# Tuning an antibody against peptide methionine sulfoxide reductase

The target is a protein from Actinomycetes annotated as peptide methionine sulfoxide reductase, or possibly one domain of it.

Target sequence: MPDEVDSAELAELLARVPDGWSRQSIDGSPWGVSRVEHVGGRSTTVTADELGGPGYLSANVWHTNEGLLLRPCEVPAEEVLRVLRALPPAGLTAADVRPE

Starting antibody Fv: VH: QVQLVQSGAEVKKPGASVKVSCKAFGYTFTDGEIHWVRQAPGQGLEWVGWIDPYLDITNYAQKFQGRVTMTRDTSISTAYMELSRLRSDDTAVYYCARASIAYYGLGIWGQGTMVTVSS VL: DIQMTQSPSSVSASVGDRVTIACRASESVSGFLNWYQQRPGKAPQLLIYAARRLQSGVPSRFSGSGSGTDFTLTINSLQPEDFATYYCQQLYSDASTFGGGTKLEIK

Predicted starting complex, target first:
Amino acid sequence: MPDEVDSAELAELLARVPDGWSRQSIDGSPWGVSRVEHVGGRSTTVTADELGGPGYLSANVWHTNEGLLLRPCEVPAEEVLRVLRALPPAGLTAADVRPE
Amino acid sequence: QVQLVQSGAEVKKPGASVKVSCKAFGYTFTDGEIHWVRQAPGQGLEWVGWIDPYLDITNYAQKFQGRVTMTRDTSISTAYMELSRLRSDDTAVYYCARASIAYYGLGIWGQGTMVTVSS
Amino acid sequence: DIQMTQSPSSVSASVGDRVTIACRASESVSGFLNWYQQRPGKAPQLLIYAARRLQSGVPSRFSGSGSGTDFTLTINSLQPEDFATYYCQQLYSDASTFGGGTKLEIK
């Protein structure tokens, strides 16, 4: 169903994405992930671009009076959420959360 | 089968207004933005603005601020662009085009609506 | 507004040629750069999005590259159907802008 994540969870997930472009590990693969603020901060655009692979996605997160609204670009919302959930929590790097 | 169908050509006098419609087919109208792009005869493409039909949020190029209004009617999956105080250099083909979000390419285009402004 | 400068404004080439079209932004647009093809009398069609990604159905002879301010569209081994006008577009800023276009003509 649409809007399958509440605003508090989405806010936490979005906070995992650093401003601008950054290299991230998602499911063990390298990705270029970017975050850009648009429309005076009413929209946050997130993109993920698989380095050396075919994967690409983008989505807007709108800041409405009733909370955050995830608007994927031609991909299922669950795919965007999967990518965001694979990022380290805000304030941590991939080195801080290295698997053994 | 995903397509945008625009209203027919318009001939207007300077000072008048024009309202062009853009009806969406084959997708959920509120899932994506509608952009408006114009092209004067023999000239390049010029972005006019966009509307998010779900949130009813608009964003216009500075050149058109105060003269353009973009609206929609979600019950009939139709976006509108109204341009007021027309002048001869507003003569152009006006296109609507769809993007899933504002910062993704414009993948579906309407057929264009010729607006001619002459005395 | 971010100014988009395309070069050249026109180019004459033969079938089989390799053509490169440049697009320069007045400030960084990161990777939010699209390329369109427009044949005479037709609406534009999206070729490339996100600077380098091919739109579905676009032949692999088209490629895009660049980031930041300098971008290129390359057409390898021109075909008769490639003679058209090409536009770049930035979608980074709140107000999108197009380049002035590059007309590709048959020699």

The site spans several strands and their neighbouring loops, where the target offers nonpolar surfaces (Val36, Tyr56, Trp62, Leu69) and charges (Asp49, Arg71, Glu74). Numbering is sequential along each chain.

All structures and outcomes here come from computation rather than experiment. Each trial modifies the parent, meaning the best design so far.

## Trial 1: heavy-chain Gly32Glu + Ile57Val

Heavy-chain Gly32 grazes target Arg71, while heavy-chain Ile57 rests against target Trp62. How do these replacements affect the binder?

Result: It probably underperforms the parent. No reliable pose emerges, so contacts cannot explain why.

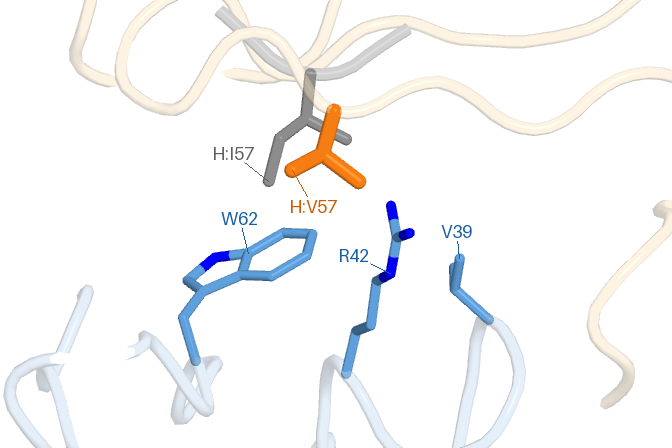
Heavy-chain Ile57Val near target Val39, Arg42 and Trp62, with the old side chain gray, the new one orange and the target's residues blue. Each close-up shows one of several predicted models, with close polar atoms joined by dashes; the text counts only contacts that most of the models share.

## Trial 2: light-chain Phe32Leu + Tyr92Trp

Light-chain Phe32 covers target Val36, Thr45 and Thr47. Light-chain Tyr92 also touches Val36, and its backbone hydrogen-bonds to target His38. Would this pair strengthen binding?

Result: No, binding is predicted to weaken. The pose is too uncertain to show which replacement is responsible.

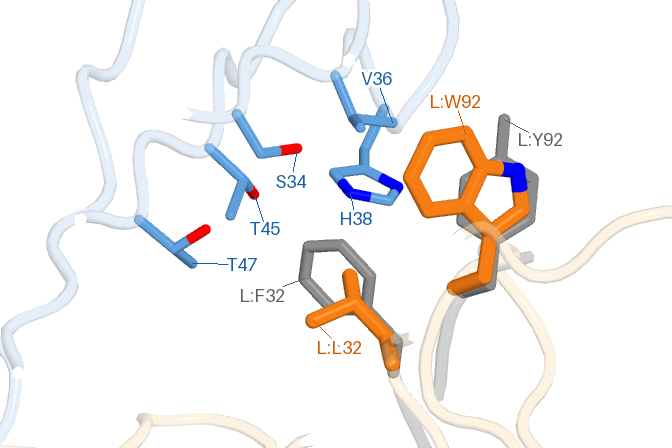
Light-chain Phe32Leu + Tyr92Trp beside target Val36, His38, Thr45 and Thr47.

## Trial 3: heavy-chain Ile101Ser + light-chain Ser30Ile

Heavy-chain Ile101, in CDR-H3, contacts target Ser58, Ala59, Asn60 and Cys73. Light-chain Ser30, in CDR-L1, has no lasting partner. True or false: this variant binds less tightly than the parent?

Result: False; it is predicted to bind more tightly and becomes the parent. Ser101 only brushes the target, while Ile30 settles against target Gly20 and Trp21. The gain may reflect newly buried nonpolar surface, less crowding around CDR-H3, or both.

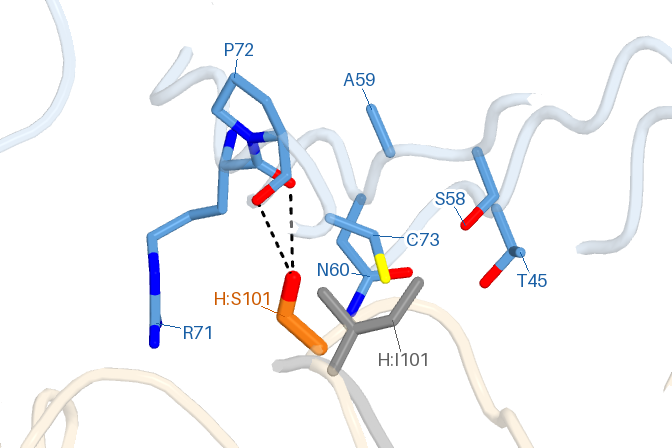
Heavy-chain Ile101Ser among target Ser58, Ala59, Asn60 and Cys73.

## Trial 4: heavy-chain Asp52Glu + Tyr104Leu

Heavy-chain Asp52, in CDR-H2, forms a salt bridge with target Arg71. Heavy-chain Tyr104 lies against target Tyr56 and Cys73. Does the variant show enhanced affinity?

Result: Yes, predicted affinity is enhanced, and both replacements carry forward. Glu52 trades the bridge for contact with target Trp62, and Leu104 keeps Tyr56. Heavy-chain Asp31 now pairs with Arg71, heavy-chain Glu33 hydrogen-bonds to target Asn60, and heavy-chain Leu55 reaches target Thr64. The benefit may lie in this wider rearrangement.

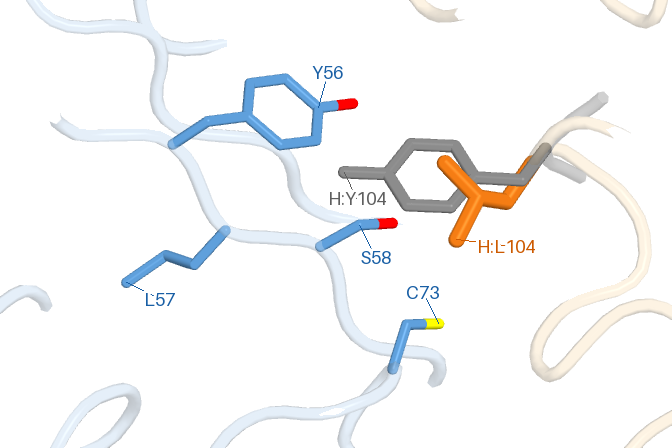
Heavy-chain Tyr104Leu near target Tyr56, Ser58 and Cys73.

## Trial 5: heavy-chain Leu55Asp + light-chain Arg52Gln

Heavy-chain Leu55 nestles among target Trp62, Thr64 and Leu69. Light-chain Arg52 forms a salt bridge with target Asp49 and hydrogen-bonds to the backbone of target Glu50. How does the variant compare with the parent?

Result: It probably underperforms by a wide margin. There is no dependable pose, but putting a charge on a nonpolar patch and removing a salt bridge could each be costly.

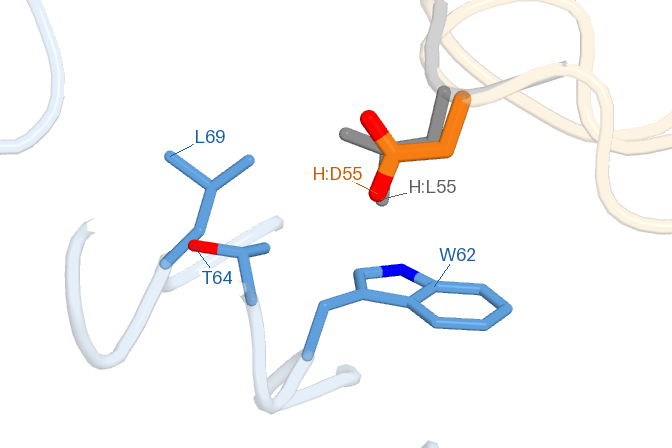
Heavy-chain Leu55Asp, laid onto the parent's pose, with target Trp62, Thr64 and Leu69.

## Trial 6: heavy-chain Ser100Glu + light-chain Tyr92Ile

Heavy-chain Ser100 skims target Cys73 and Glu74, while light-chain Tyr92 engages target Val36 and His38. With these replacements, would binding get stronger?

Result: No, predicted binding stays about the same, and the parent is kept. Glu100 touches Glu74, where like-charge repulsion may offset the added contact. Ile92 preserves the Val36 packing and the His38 bond, which uses the binder's backbone and needs no aromatic ring.

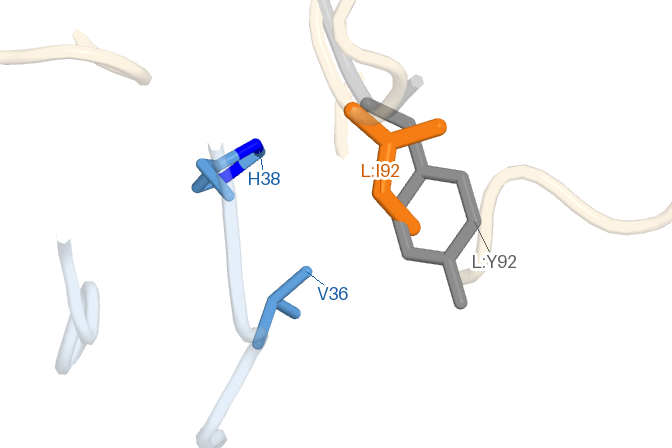
Light-chain Tyr92Ile beside target Val36 and His38.

## Trial 7: light-chain Phe32Trp + Asp94Glu

Light-chain Phe32 now sits on target Val36 and Thr47. Light-chain Asp94 touches target His38 and hydrogen-bonds to the backbone of target Val39. True or false: the variant binds less tightly?

Result: False; modelled binding is roughly equal, so the parent stays. Trp32 adds target Thr45 and a hydrogen bond to target Ser34, while Glu94 keeps aspartate's contacts. Light-chain Ile30 loses target Gly20, perhaps cancelling any gain.

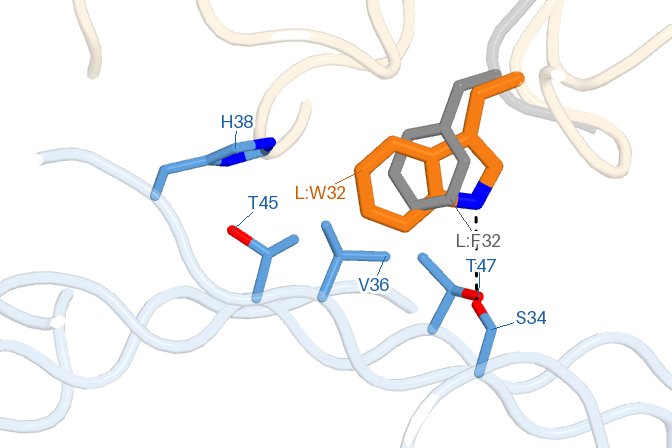
Light-chain Phe32Trp with target Ser34, Val36, Thr45 and Thr47.

## Trial 8: heavy-chain Thr30Trp + Ser101Phe

Heavy-chain Thr30 hydrogen-bonds through its backbone to target Arg71, and heavy-chain Ser101 leans on target Cys73. Do two large aromatic side chains enhance affinity?

Result: No, predicted affinity is diminished. Trp30 retains the bond, and Phe101 touches target Tyr56 as well as Cys73. These contacts do not explain the decline, though the added bulk may strain the fit.

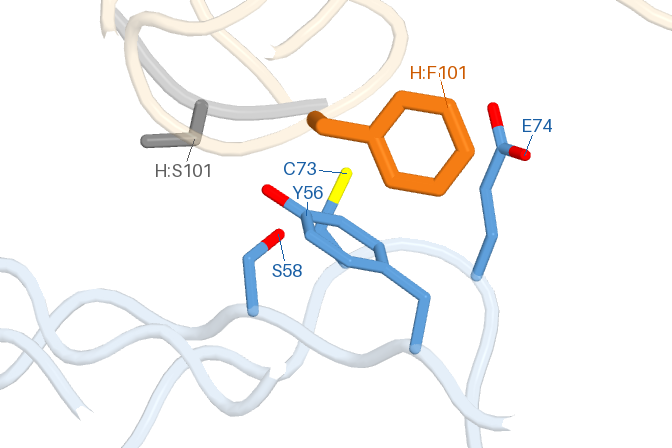
Heavy-chain Ser101Phe near target Tyr56 and Cys73, with the parent laid onto the new pose.

## Trial 9: heavy-chain Leu55Val + Ser100Ala

Heavy-chain Leu55 contacts target Trp62, Thr64 and Leu69, whereas heavy-chain Ser100 hardly reaches target Cys73 and Glu74. How does shrinking both affect the binder?

Result: It probably matches the parent, which is retained. Val55 keeps only Trp62, and Ala100 remains peripheral. A smaller nonpolar residue seems adequate at position 55.

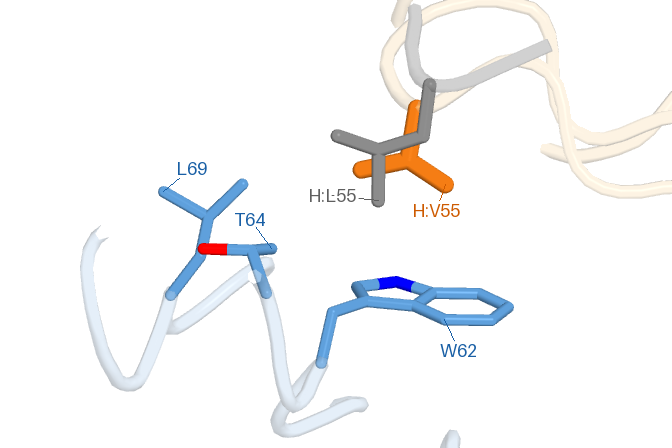
Heavy-chain Leu55Val beside target Trp62, Thr64 and Leu69.

## Trial 10: heavy-chain Leu55Gln + Arg98Ser

Heavy-chain Leu55 occupies that same patch, and heavy-chain Arg98, in CDR-H3, forms a salt bridge with target Glu74. Would two neutral polar replacements strengthen binding?

Result: No, binding is predicted to weaken greatly. Gln55 loses target Leu69, Ser98 makes no stable contact, and heavy-chain Glu33 loses its bond to target Asn60. As in trial 5, a polar residue at 55 accompanies a removed salt bridge, so either could be responsible.

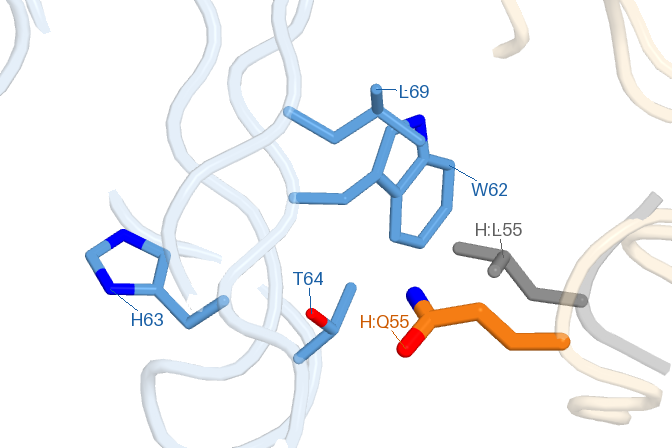
Heavy-chain Leu55Gln with target Trp62, Thr64 and Leu69.

## Trial 11: light-chain Ile30Gly + Asp94Glu

Light-chain Ile30 lies against target Gly20 and Trp21, while light-chain Asp94 engages target His38 and Val39. True or false: this variant binds less tightly?

Result: True, it is expected to bind less tightly. Gly30 loses the packing, while Glu94 preserves its contacts. Since Asp94Glu also appears in the neutral trial 7, losing isoleucine is the likelier cause.

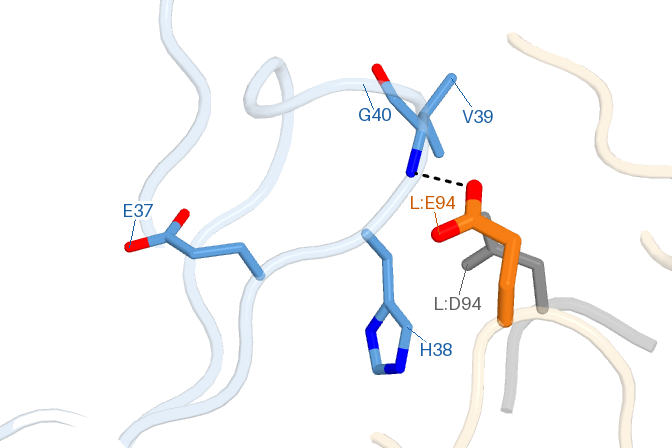
Light-chain Asp94Glu near target His38 and Val39.

## Trial 12: light-chain Ile30Ser + Phe32Asn

Together, light-chain Ile30 and Phe32 cover target Gly20, Trp21, Val36 and Thr47. Does a more polar CDR-L1 enhance affinity?

Result: No, computed affinity is diminished. Ser30 only grazes Trp21, and Asn32 has no consistent partner. Small polar side chains apparently cannot replace the lost nonpolar packing.

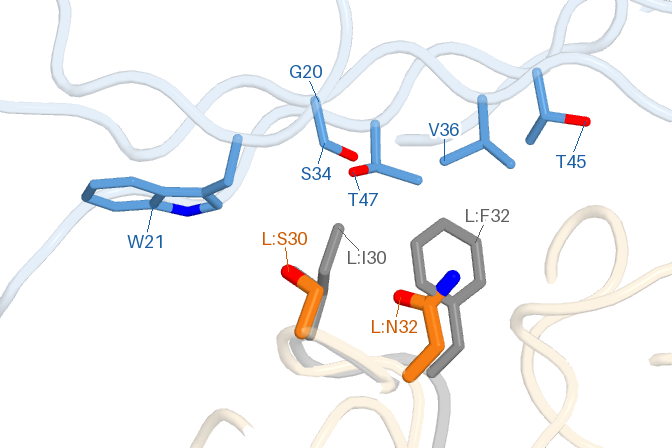
Light-chain Ile30Ser + Phe32Asn with target Gly20, Trp21, Val36 and Thr47.

## Trial 13: heavy-chain Asp31Tyr + Tyr103Thr

Heavy-chain Asp31 forms a salt bridge with target Arg71, and heavy-chain Tyr103 touches target His38 and Thr45. How does the variant compare with the parent?

Result: It probably matches the parent and is not carried forward. Tyr31 rests against Arg71, Thr103 brushes target Tyr56 and Ser58, and heavy-chain Ser101 gains a backbone hydrogen bond to Ser58. These contacts may balance those lost.

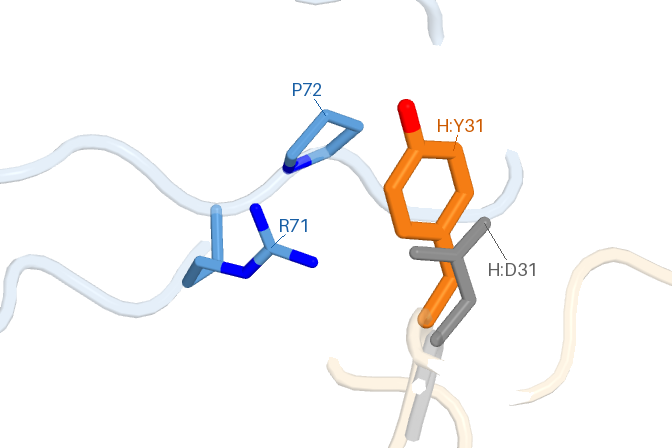
Heavy-chain Asp31Tyr beside target Arg71 and Pro72.

## Trial 14: heavy-chain Glu52Leu + light-chain Phe32Ser

Heavy-chain Glu52 touches target Trp62, and light-chain Phe32 covers target Val36 and Thr47. If the binder carried this pair, would binding get stronger?

Result: No, it is predicted to weaken. Leu52 keeps Trp62, but Ser32 disengages. Despite some new contacts elsewhere, heavy-chain Thr30 and Asp31 lose their bonds to target Arg71, as does heavy-chain Glu33 to target Asn60. Both the missing ring and the disrupted polar network may contribute.

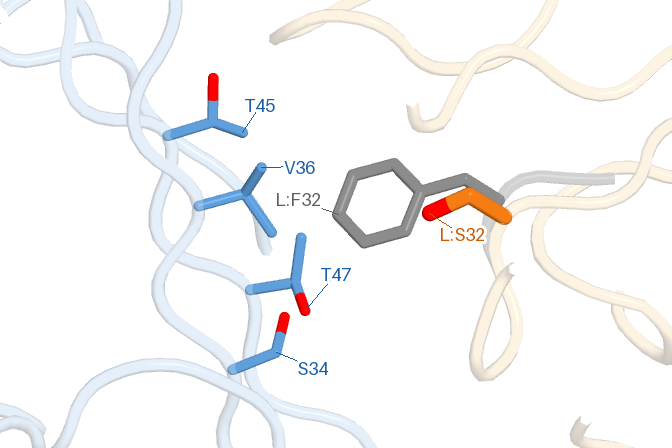
Light-chain Phe32Ser near target Val36, Thr45 and Thr47.

## Trial 15: heavy-chain Tyr54Ile + Ser101Asp

Heavy-chain Tyr54 rests on target Leu69, and heavy-chain Ser101 on target Cys73. True or false: the variant binds less tightly?

Result: True, modelled binding is weaker. Asp101 adds a hydrogen bond to target Ser58. Ile54 shifts onto target Arg71, which loses its bonds to heavy-chain Thr30 and Asp31. Those losses, or the cost of stripping water from aspartate, may outweigh the new bond.

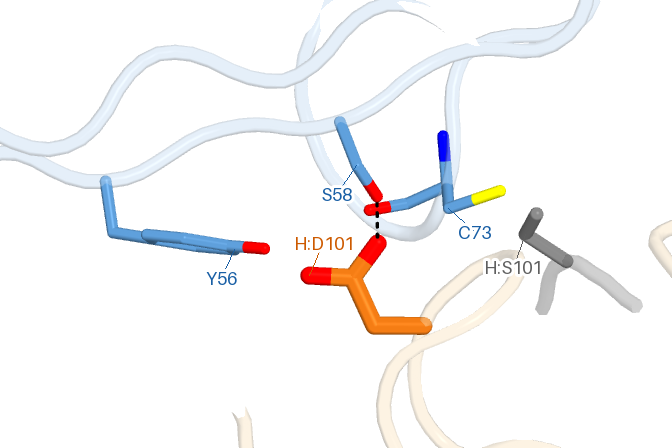
Heavy-chain Ser101Asp near target Ser58 and Cys73, with the parent laid onto the new pose.

## Trial 16: heavy-chain Gly32Met + Ala99Phe

Neither heavy-chain Gly32, in CDR-H1, nor heavy-chain Ala99, in CDR-H3, consistently touches the target. Does enlarging both enhance affinity?

Result: Yes, predicted affinity is enhanced, and both replacements are kept. Met32 only grazes target Glu74, as Phe99 does target Asn60. Elsewhere, heavy-chain Glu52 gains a salt bridge to target Arg71, heavy-chain Ser101 bonds to target Ser58, and heavy-chain Asp31 meets target Cys73, although heavy-chain Glu33 and Tyr103 lose contacts. The effect is probably indirect, through reshaped loops.

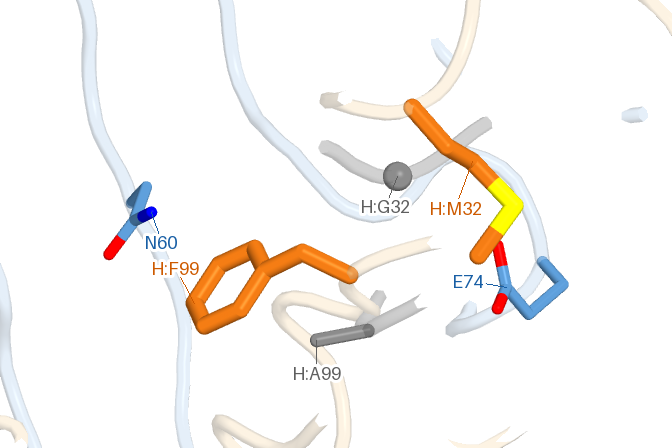
Heavy-chain Gly32Met + Ala99Phe with target Asn60 and Glu74.

## The resulting design

The best design comes from trial 16 and combines heavy-chain Gly32Met + Asp52Glu + Ala99Phe + Ile101Ser + Tyr104Leu with light-chain Ser30Ile. Its predicted binding is far better than the starting antibody's, with moderate confidence in the modelled interface.

Final sequence: VH: QVQLVQSGAEVKKPGASVKVSCKAFGYTFTDMEIHWVRQAPGQGLEWVGWIEPYLDITNYAQKFQGRVTMTRDTSISTAYMELSRLRSDDTAVYYCARFSSAYLGLGIWGQGTMVTVSS VL: DIQMTQSPSSVSASVGDRVTIACRASESVIGFLNWYQQRPGKAPQLLIYAARRLQSGVPSRFSGSGSGTDFTLTINSLQPEDFATYYCQQLYSDASTFGGGTKLEIK

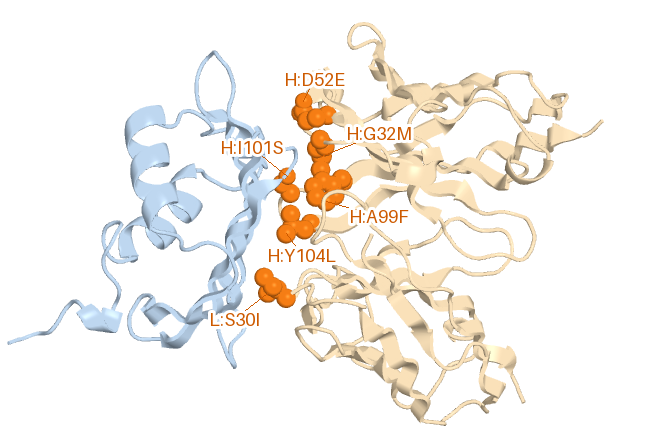
The whole final complex, with the target pale blue, the binder pale orange and side chains that differ from the start as orange spheres.

## What this target wants from a binder

Because replacements come in pairs, preferences at single positions are inferences.

On the light chain, the predictions favor nonpolar Ile30 against target Gly20 and Trp21, and an aromatic residue at 32 over target Val36 and Thr47. Light-chain Arg52 and Arg53 supply positive charge to target Asp49. Light-chain position 92 appears to tolerate isoleucine, and 94 either acidic residue.

On the heavy chain, they favor a nonpolar residue at 55, joining Trp50 and Ile57 around target Trp62, and small, uncharged serine at 101. Heavy-chain Glu52 and the Thr30 backbone hold target Arg71, while the larger nonpolar pair at heavy-chain 32 and 99 seems to help indirectly.

The predictions disfavor small or polar residues at light-chain 30 and 32, and bulk or negative charge at heavy-chain 101. The largest predicted losses combine a polar residue at heavy-chain 55 with removal of a salt-bridging arginine, although the heavy-chain Arg98 bridge is absent from the final interface.